The target is a bacterial protein of the PIN family, annotated as the putative toxin of a toxin-antitoxin system. The sequence used here may represent one domain of it.

Target sequence: MKVVLDTNIYAAAFATRGLCCDVYETCLSNHSIVIGMEILKEIRKVFSKKLKMPDEIIDRIIELIKSSCEIVIPAVIEKRVCRDHTDLHVIGTAVAGRVDCLVTGDSDLLTLHKYKWIEILSPREFWDRLSG

The binder is a nanobody of 124 residues, with three binding loops called CDR1, CDR2 and CDR3. Residues are numbered sequentially along each chain, without an antibody numbering scheme.

Starting nanobody: QVQLQESGGGLVQAGGSLKLSCTASGLYFKYYAMGWFRQIARKKREFVASISPRGGSTNYLDSVKGRFIISRDDAKNTLYLQMNSLKPEDTAVYYCAALVNFIGRRTPSEYEYWGQGTQVTVSS

The site combines helices and loops. The target's helices contribute a largely hydrophobic surface that includes Tyr10, Tyr24, Phe47, Ile57, Ile61, Leu64 and Ile65, with charged Glu25, Glu56 and Arg60 nearby. Its loops run from Phe14 to Arg17 and from Lys52 to Pro54. All structures and outcomes here are computed, with effects on binding inferred from models of the complex and never measured. Each trial modifies the running best, initially the starting nanobody, and is compared with it.

## Trial 1: Pro53 and Gly56

Pro53→Asn + Gly56→Ser changes two residues in CDR2. The proline rests against the target's Phe14, while the glycine only grazes its Arg17.

Carrying this pair, the binder is predicted to bind far worse than the running best, which stays in place. The model finds no reliable arrangement for the complex, so there are no new contacts to interpret. Proline restricts a backbone and glycine permits unusual turns, so either replacement could disturb the loop, but the trial cannot separate them.

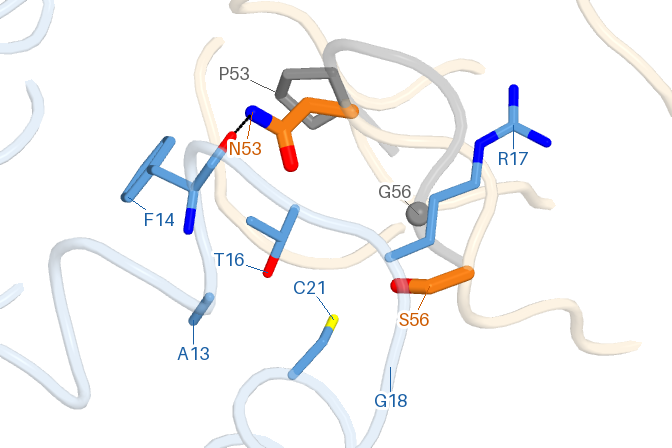
Pro53→Asn + Gly56→Ser near target residues including Phe14 and Arg17, with old side chains gray, new ones orange and target residues blue. The close-ups each come from a single predicted structure, whose polar contacts are dashed; only those that persist from model to model count as bonds in the text.

## Trial 2: Ser57

Ser57→Leu enlarges a CDR2 residue that lies just within reach of the target's Cys21 and Glu25.

The Ser57→Leu variant is expected to be about as able to bind the target as before, and it is not kept. Leucine packs against both residues, but perhaps this partly polar patch offers little reward for a hydrophobic side chain.

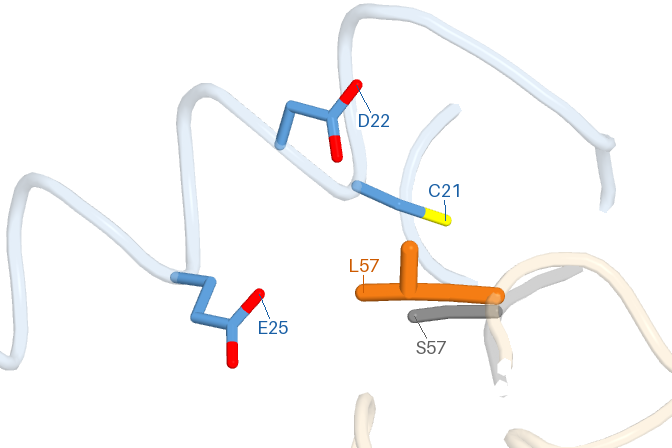
Ser57→Leu beside the target's Cys21, Asp22 and Glu25.

## Trial 3: Tyr31

Tyr31→Asp replaces a CDR1 aromatic residue with a short acid. The tyrosine lies against the target's Phe14, Met53, Pro54 and Ile57 and hydrogen bonds to the backbone of its Lys52.

Following this substitution, predicted binding is greatly reduced, and tyrosine stays. The variant has no dependable docked position. A likely explanation is that aspartate removes a broad packing surface and brings a charge, which is costly to bury, to a hydrophobic patch.

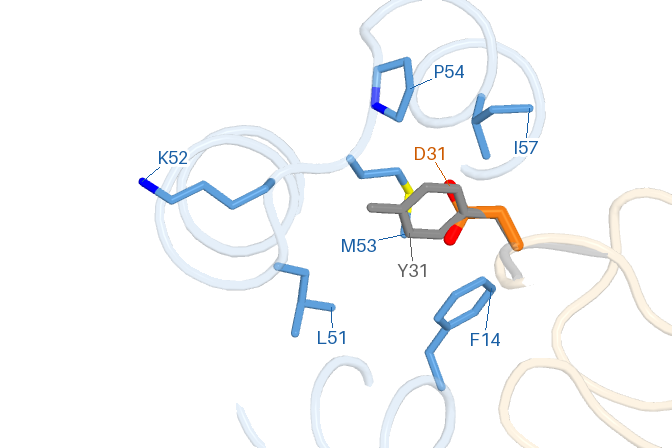
Tyr31→Asp, with the variant laid onto the earlier design's pose, among the target's Phe14, Leu51 to Pro54, and Ile57.

## Trial 4: Tyr31 again

Tyr31→Leu offers the same patch, between the target's Phe14 and its Lys52 to Pro54 loop, a branched hydrophobic side chain in place of the ring.

With leucine here, the binder is predicted to bind much worse than the running best, and the change is dropped. Again the model cannot place it with confidence. Hydrophobicity alone seems insufficient: leucine lacks tyrosine's reach, flat face and hydroxyl group.

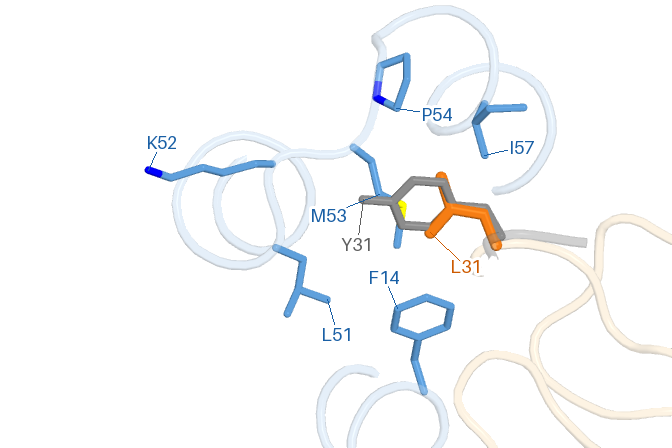
Tyr31→Leu with the target's Phe14, Leu51 to Pro54, and Ile57.

## Trial 5: Tyr28

Tyr28→Phe removes the hydroxyl from a CDR1 ring that sits against the target's Pro54 and Ile57.

This variant is expected to bind about as well as the running best, so tyrosine remains. Phenylalanine keeps both contacts, suggesting that the hydroxyl contributes little.

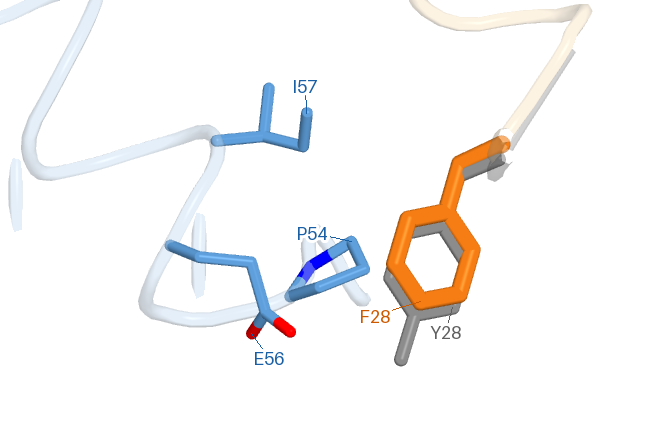
Tyr28→Phe next to the target's Pro54, Glu56 and Ile57.

## Trial 6: Ile103

Ile103→Met alters a CDR3 residue whose packing partner is the target's Glu25.

Following Ile103→Met, computed binding is enhanced, and the variant becomes the running best. Methionine retains the Glu25 contact and also reaches the target's Tyr24. Its longer, unbranched chain probably follows the helix surface more easily than isoleucine, which branches close to the backbone.

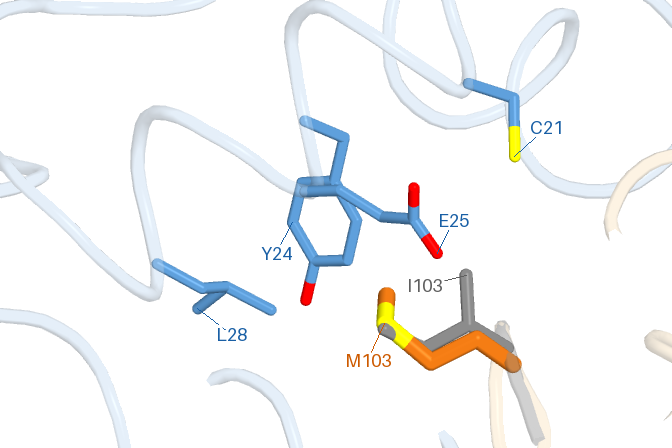
Ile103→Met alongside the target's Cys21, Tyr24, Glu25 and Leu28.

## Trial 7: Tyr31 revisited

Tyr31→Trp enlarges the CDR1 ring. In the running best, tyrosine packs against the target's Phe14, Met53, Pro54 and Ile57 and hydrogen bonds to the backbone at Leu51 and Lys52.

Carrying Tyr31→Trp, the binder is predicted to bind better, and it takes over as the running best. Tryptophan gives up the hydrogen bonds but packs against all six residues. With the aspartate and leucine results, this suggests that the patch favors a broad aromatic surface. The binder's Met103 meanwhile loses its contact with the target's Tyr24, so that contact is evidently sensitive to changes elsewhere.

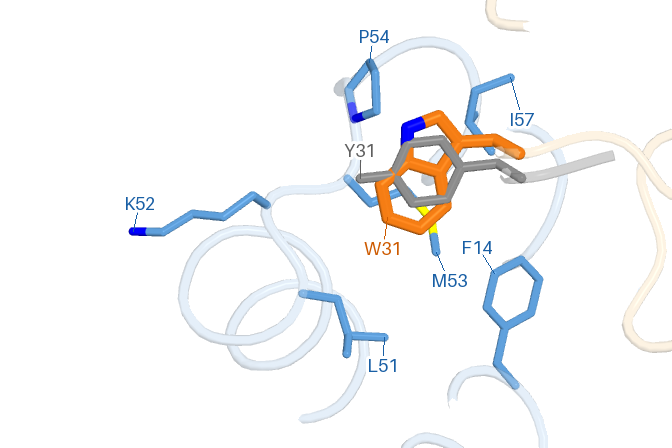
Tyr31→Trp among the target's Phe14, Leu51 to Pro54, and Ile57.

## Trial 8: Phe102

Phe102→Met changes the CDR3 residue at the heart of the hydrophobic surface. Its ring touches the target's Tyr10, Ala13, Phe14, Tyr24, Ile61, Leu64 and Ile65.

The Phe102→Met variant is expected to be less able to bind the target and is set aside. Methionine loses Ala13 and Leu64 while keeping the other partners, and the binder's Met103 regains the target's Tyr24. In this setting, the slimmer, more flexible side chain probably fills the space less completely.

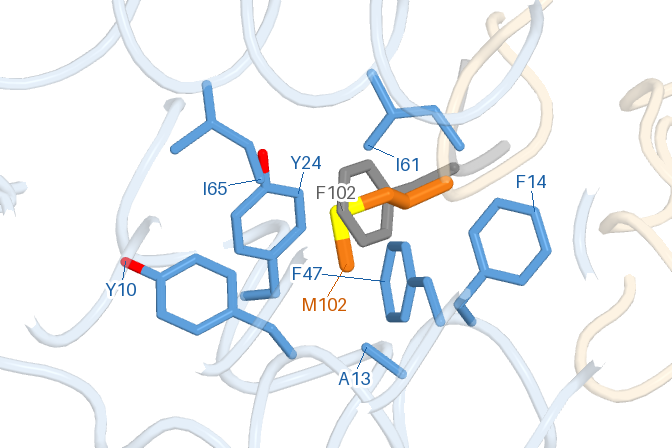
Phe102→Met surrounded by target residues including Tyr10, Ala13, Phe14, Tyr24, Ile61 and Ile65.

## Trial 9: Glu112

Glu112→Trp replaces the CDR3 acid that forms a salt bridge with the target's Arg60.

Following this substitution, predicted binding is reduced, and glutamate is retained. Tryptophan packs against Arg60, and the binder's Arg54 gains a hydrogen bond to the backbone of the target's Ala15. An aromatic ring can interact favorably with arginine, but these contacts apparently do not make up for the lost charge pair.

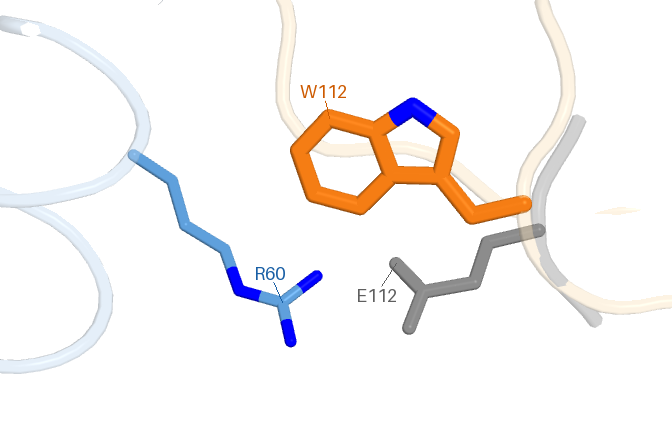
Glu112→Trp facing the target's Arg60.

## Trial 10: Tyr28 again

Tyr28→Ser removes the CDR1 ring, which now touches the target's Pro54, Glu56 and Ile57.

With serine here, the binder is predicted to bind much like the running best, which is kept. Serine merely brushes Glu56, while the binder's Met103 recovers the target's Tyr24. The ring therefore looks dispensable despite its contacts, in contrast to the one at binder position 31.

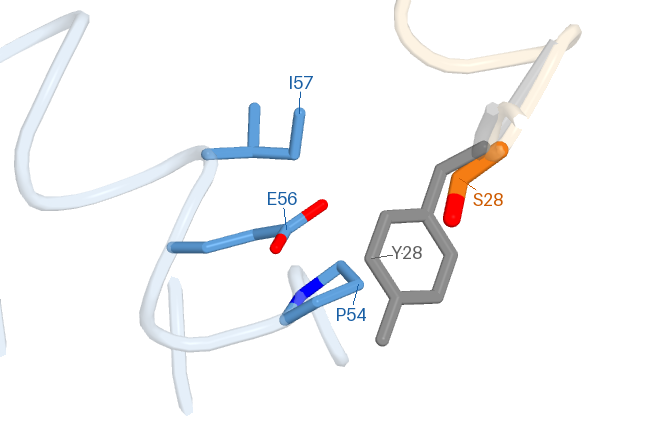
Tyr28→Ser beside the target's Pro54, Glu56 and Ile57.

## Trial 11: Tyr28 and Pro53

Tyr28→Arg + Pro53→Ser changes CDR1 and CDR2 together. The tyrosine meets the target's Pro54, Glu56 and Ile57, and the proline meets its Phe14.

This variant is expected to be far less able to bind the target, and neither change is kept. Arginine forms a salt bridge with Glu56, but serine has no stable partner. The binder's Trp31 loses the target's Phe14 and Leu51, and its Asn101 loses the target's Leu64. New contacts from the binder's Arg54 and Phe102 to the target's Phe14 to Thr16 stretch suggest a shifted interface. Losing proline is a plausible cause, since position 28 tolerates other changes, but neither substitution is tested alone.

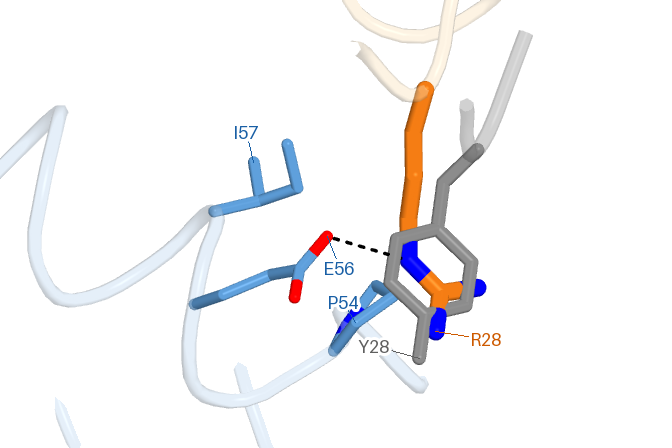
The Tyr28→Arg substitution near the target's Pro54, Glu56 and Ile57.

## Trial 12: Ala33 and Phe102

Ala33→Tyr + Phe102→Met pairs a new CDR1 ring with the CDR3 substitution from trial 8. Alanine has no consistent contact with the target, whereas phenylalanine sits among the target's Tyr10, Tyr24, Ile61 and their hydrophobic neighbors.

Following both substitutions, computed binding is enhanced, making this the running best. Tyr33 packs against the target's Ala15, and the binder's Pro53 switches from the target's Phe14 to Ala15 as well. Met102 now reaches the target's Ala13 and Phe47 and makes a backbone-to-backbone hydrogen bond with Ala15. The binder's Met103 touches the target's Tyr24 again.

Tyr33 is the only difference from the trial 8 variant, so it accounts for the reversal, perhaps by settling the loops around Ala15 and helping methionine seat. Whether it would also help with Phe102 in place is untested.

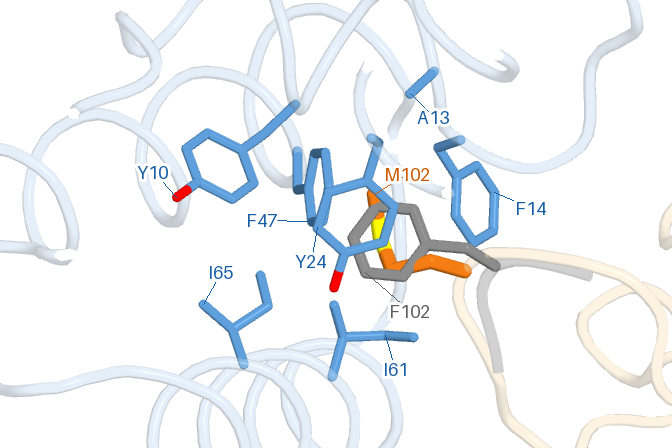
The Phe102→Met substitution amid target residues including Tyr10, Ala13, Phe14, Tyr24, Phe47 and Ile61.

## Trial 13: Asn101

Asn101→His puts a small polar ring at a CDR3 position that leans against the target's Leu64.

Carrying Asn101→His, the binder is predicted to bind like the running best, so asparagine stays. Histidine preserves the Leu64 contact, although the binder's Met102 loses the target's Phe47. The position seems to accommodate either polar side chain.

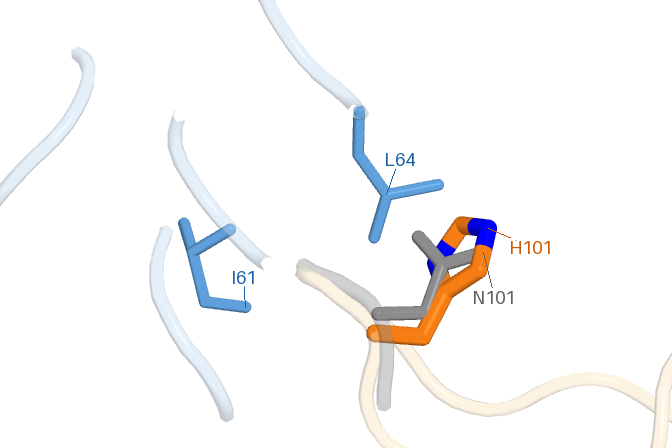
Asn101→His near the target's Ile61 and Leu64.

## Trial 14: Tyr33 and Ser52

Tyr33→Leu + Ser52→Ile changes two residues facing the target's Ala15. The CDR1 tyrosine packs against it, and the CDR2 serine makes only glancing contact.

The variant is expected to be much less able to bind the target and is discarded. Isoleucine reaches the target's Arg17, but leucine finds no lasting partner. The binder's Trp31, Pro53 and Met102 also lose the target's Lys52, Ala15 and Tyr10, respectively. This fits a supporting role for Tyr33, though crowding by isoleucine could equally contribute.

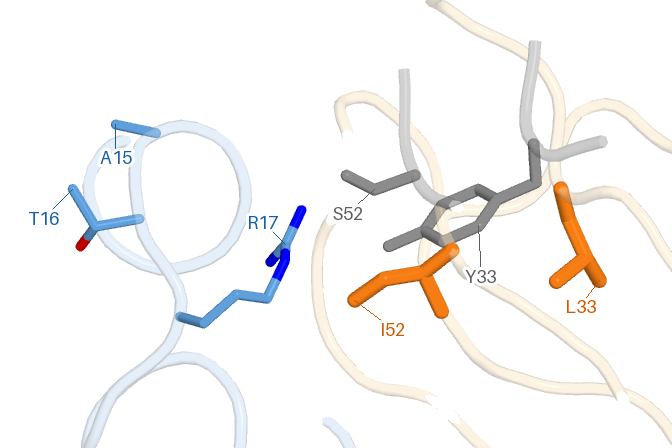
Tyr33→Leu + Ser52→Ile beside the target's Ala15, Thr16 and Arg17.

## Trial 15: Thr58 and Asn101

Thr58→Trp + Asn101→Pro alters CDR2 and CDR3. The threonine's backbone hydrogen bonds to the target's Arg17, and the asparagine touches its Leu64.

Following these substitutions, predicted binding falls sharply, and the running best stands. Tryptophan makes no steady contact, while proline meets the target's Ile61 instead of Leu64. In CDR1, Tyr28, Trp31 and Tyr33 lose the target's Glu56, Lys52 and Ala15, respectively. Proline may distort the backbone next to Met102, but its effect cannot be separated from that of the bulky tryptophan.

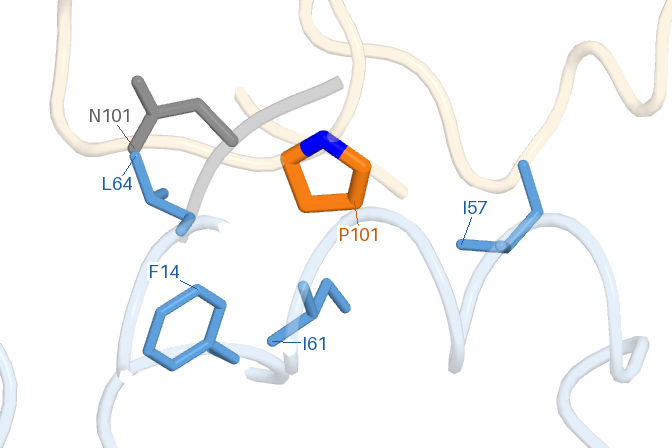
The Asn101→Pro substitution with the target's Phe14, Ile57, Ile61 and Leu64.

## Trial 16: Thr58

Thr58→Val exchanges a hydroxyl for a methyl group on the CDR2 residue whose backbone hydrogen bonds to the target's Arg17.

Carrying valine, the binder is predicted to bind about as well as the running best, and threonine stays. The hydrogen bond disappears, while the binder's Ser52 and Pro53 gain packing against the target's Ala15 and Phe14, respectively. Either that bond matters little or a small adjustment of the loop compensates for it.

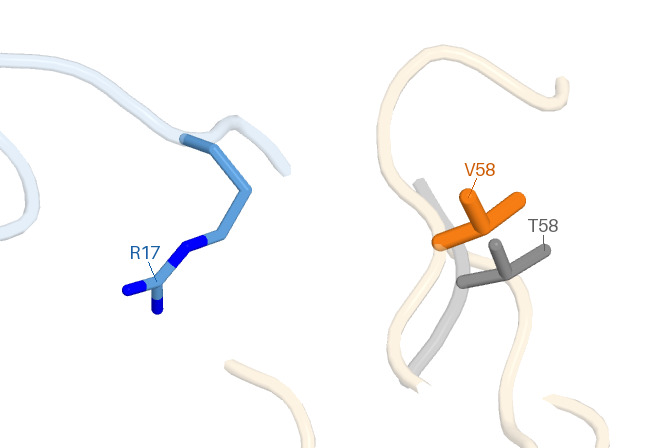
Thr58→Val next to the target's Arg17.

## The resulting design

The overall best is the trial 12 design, which carries Tyr31→Trp + Ala33→Tyr + Phe102→Met + Ile103→Met. It is predicted to bind far better than the starting nanobody, and its interface is modelled with confidence.

Final nanobody: QVQLQESGGGLVQAGGSLKLSCTASGLYFKWYYMGWFRQIARKKREFVASISPRGGSTNYLDSVKGRFIISRDDAKNTLYLQMNSLKPEDTAVYYCAALVNMMGRRTPSEYEYWGQGTQVTVSS

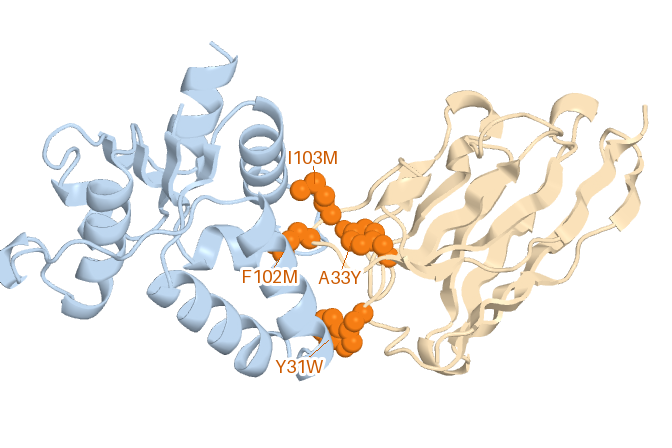
The whole final complex, with the target pale blue, the binder pale orange and the side chains that differ from the start shown as orange spheres.

## What this target wants

The predictions favor two hydrophobic anchors on the binder. Position 31 needs a large aromatic side chain against the target's Phe14, Ile57 and Leu51 to Pro54 stretch, with tryptophan preferred to tyrosine. Position 102 fills the space lined by the target's Tyr10, Phe14, Tyr24, Ile61 and Ile65. Phenylalanine is preferred there when position 33 is alanine, but the best design pairs methionine with Tyr33 against the target's Ala15.

Around these anchors, the models favor a flexible methionine at binder position 103, along the target's Tyr24, Glu25 and Leu28, and glutamate at 112 opposite the target's Arg60. Binder positions 28, 57, 58 and 101 each tolerate at least one replacement, with no clear predicted gain.

The predictions argue against aspartate or leucine at binder position 31 and against trading the Arg60 salt bridge for aromatic packing. They also suggest caution about removing the binder's Pro53 or Tyr33, or introducing proline at 101, although that evidence comes from paired substitutions in which the partner may share the responsibility.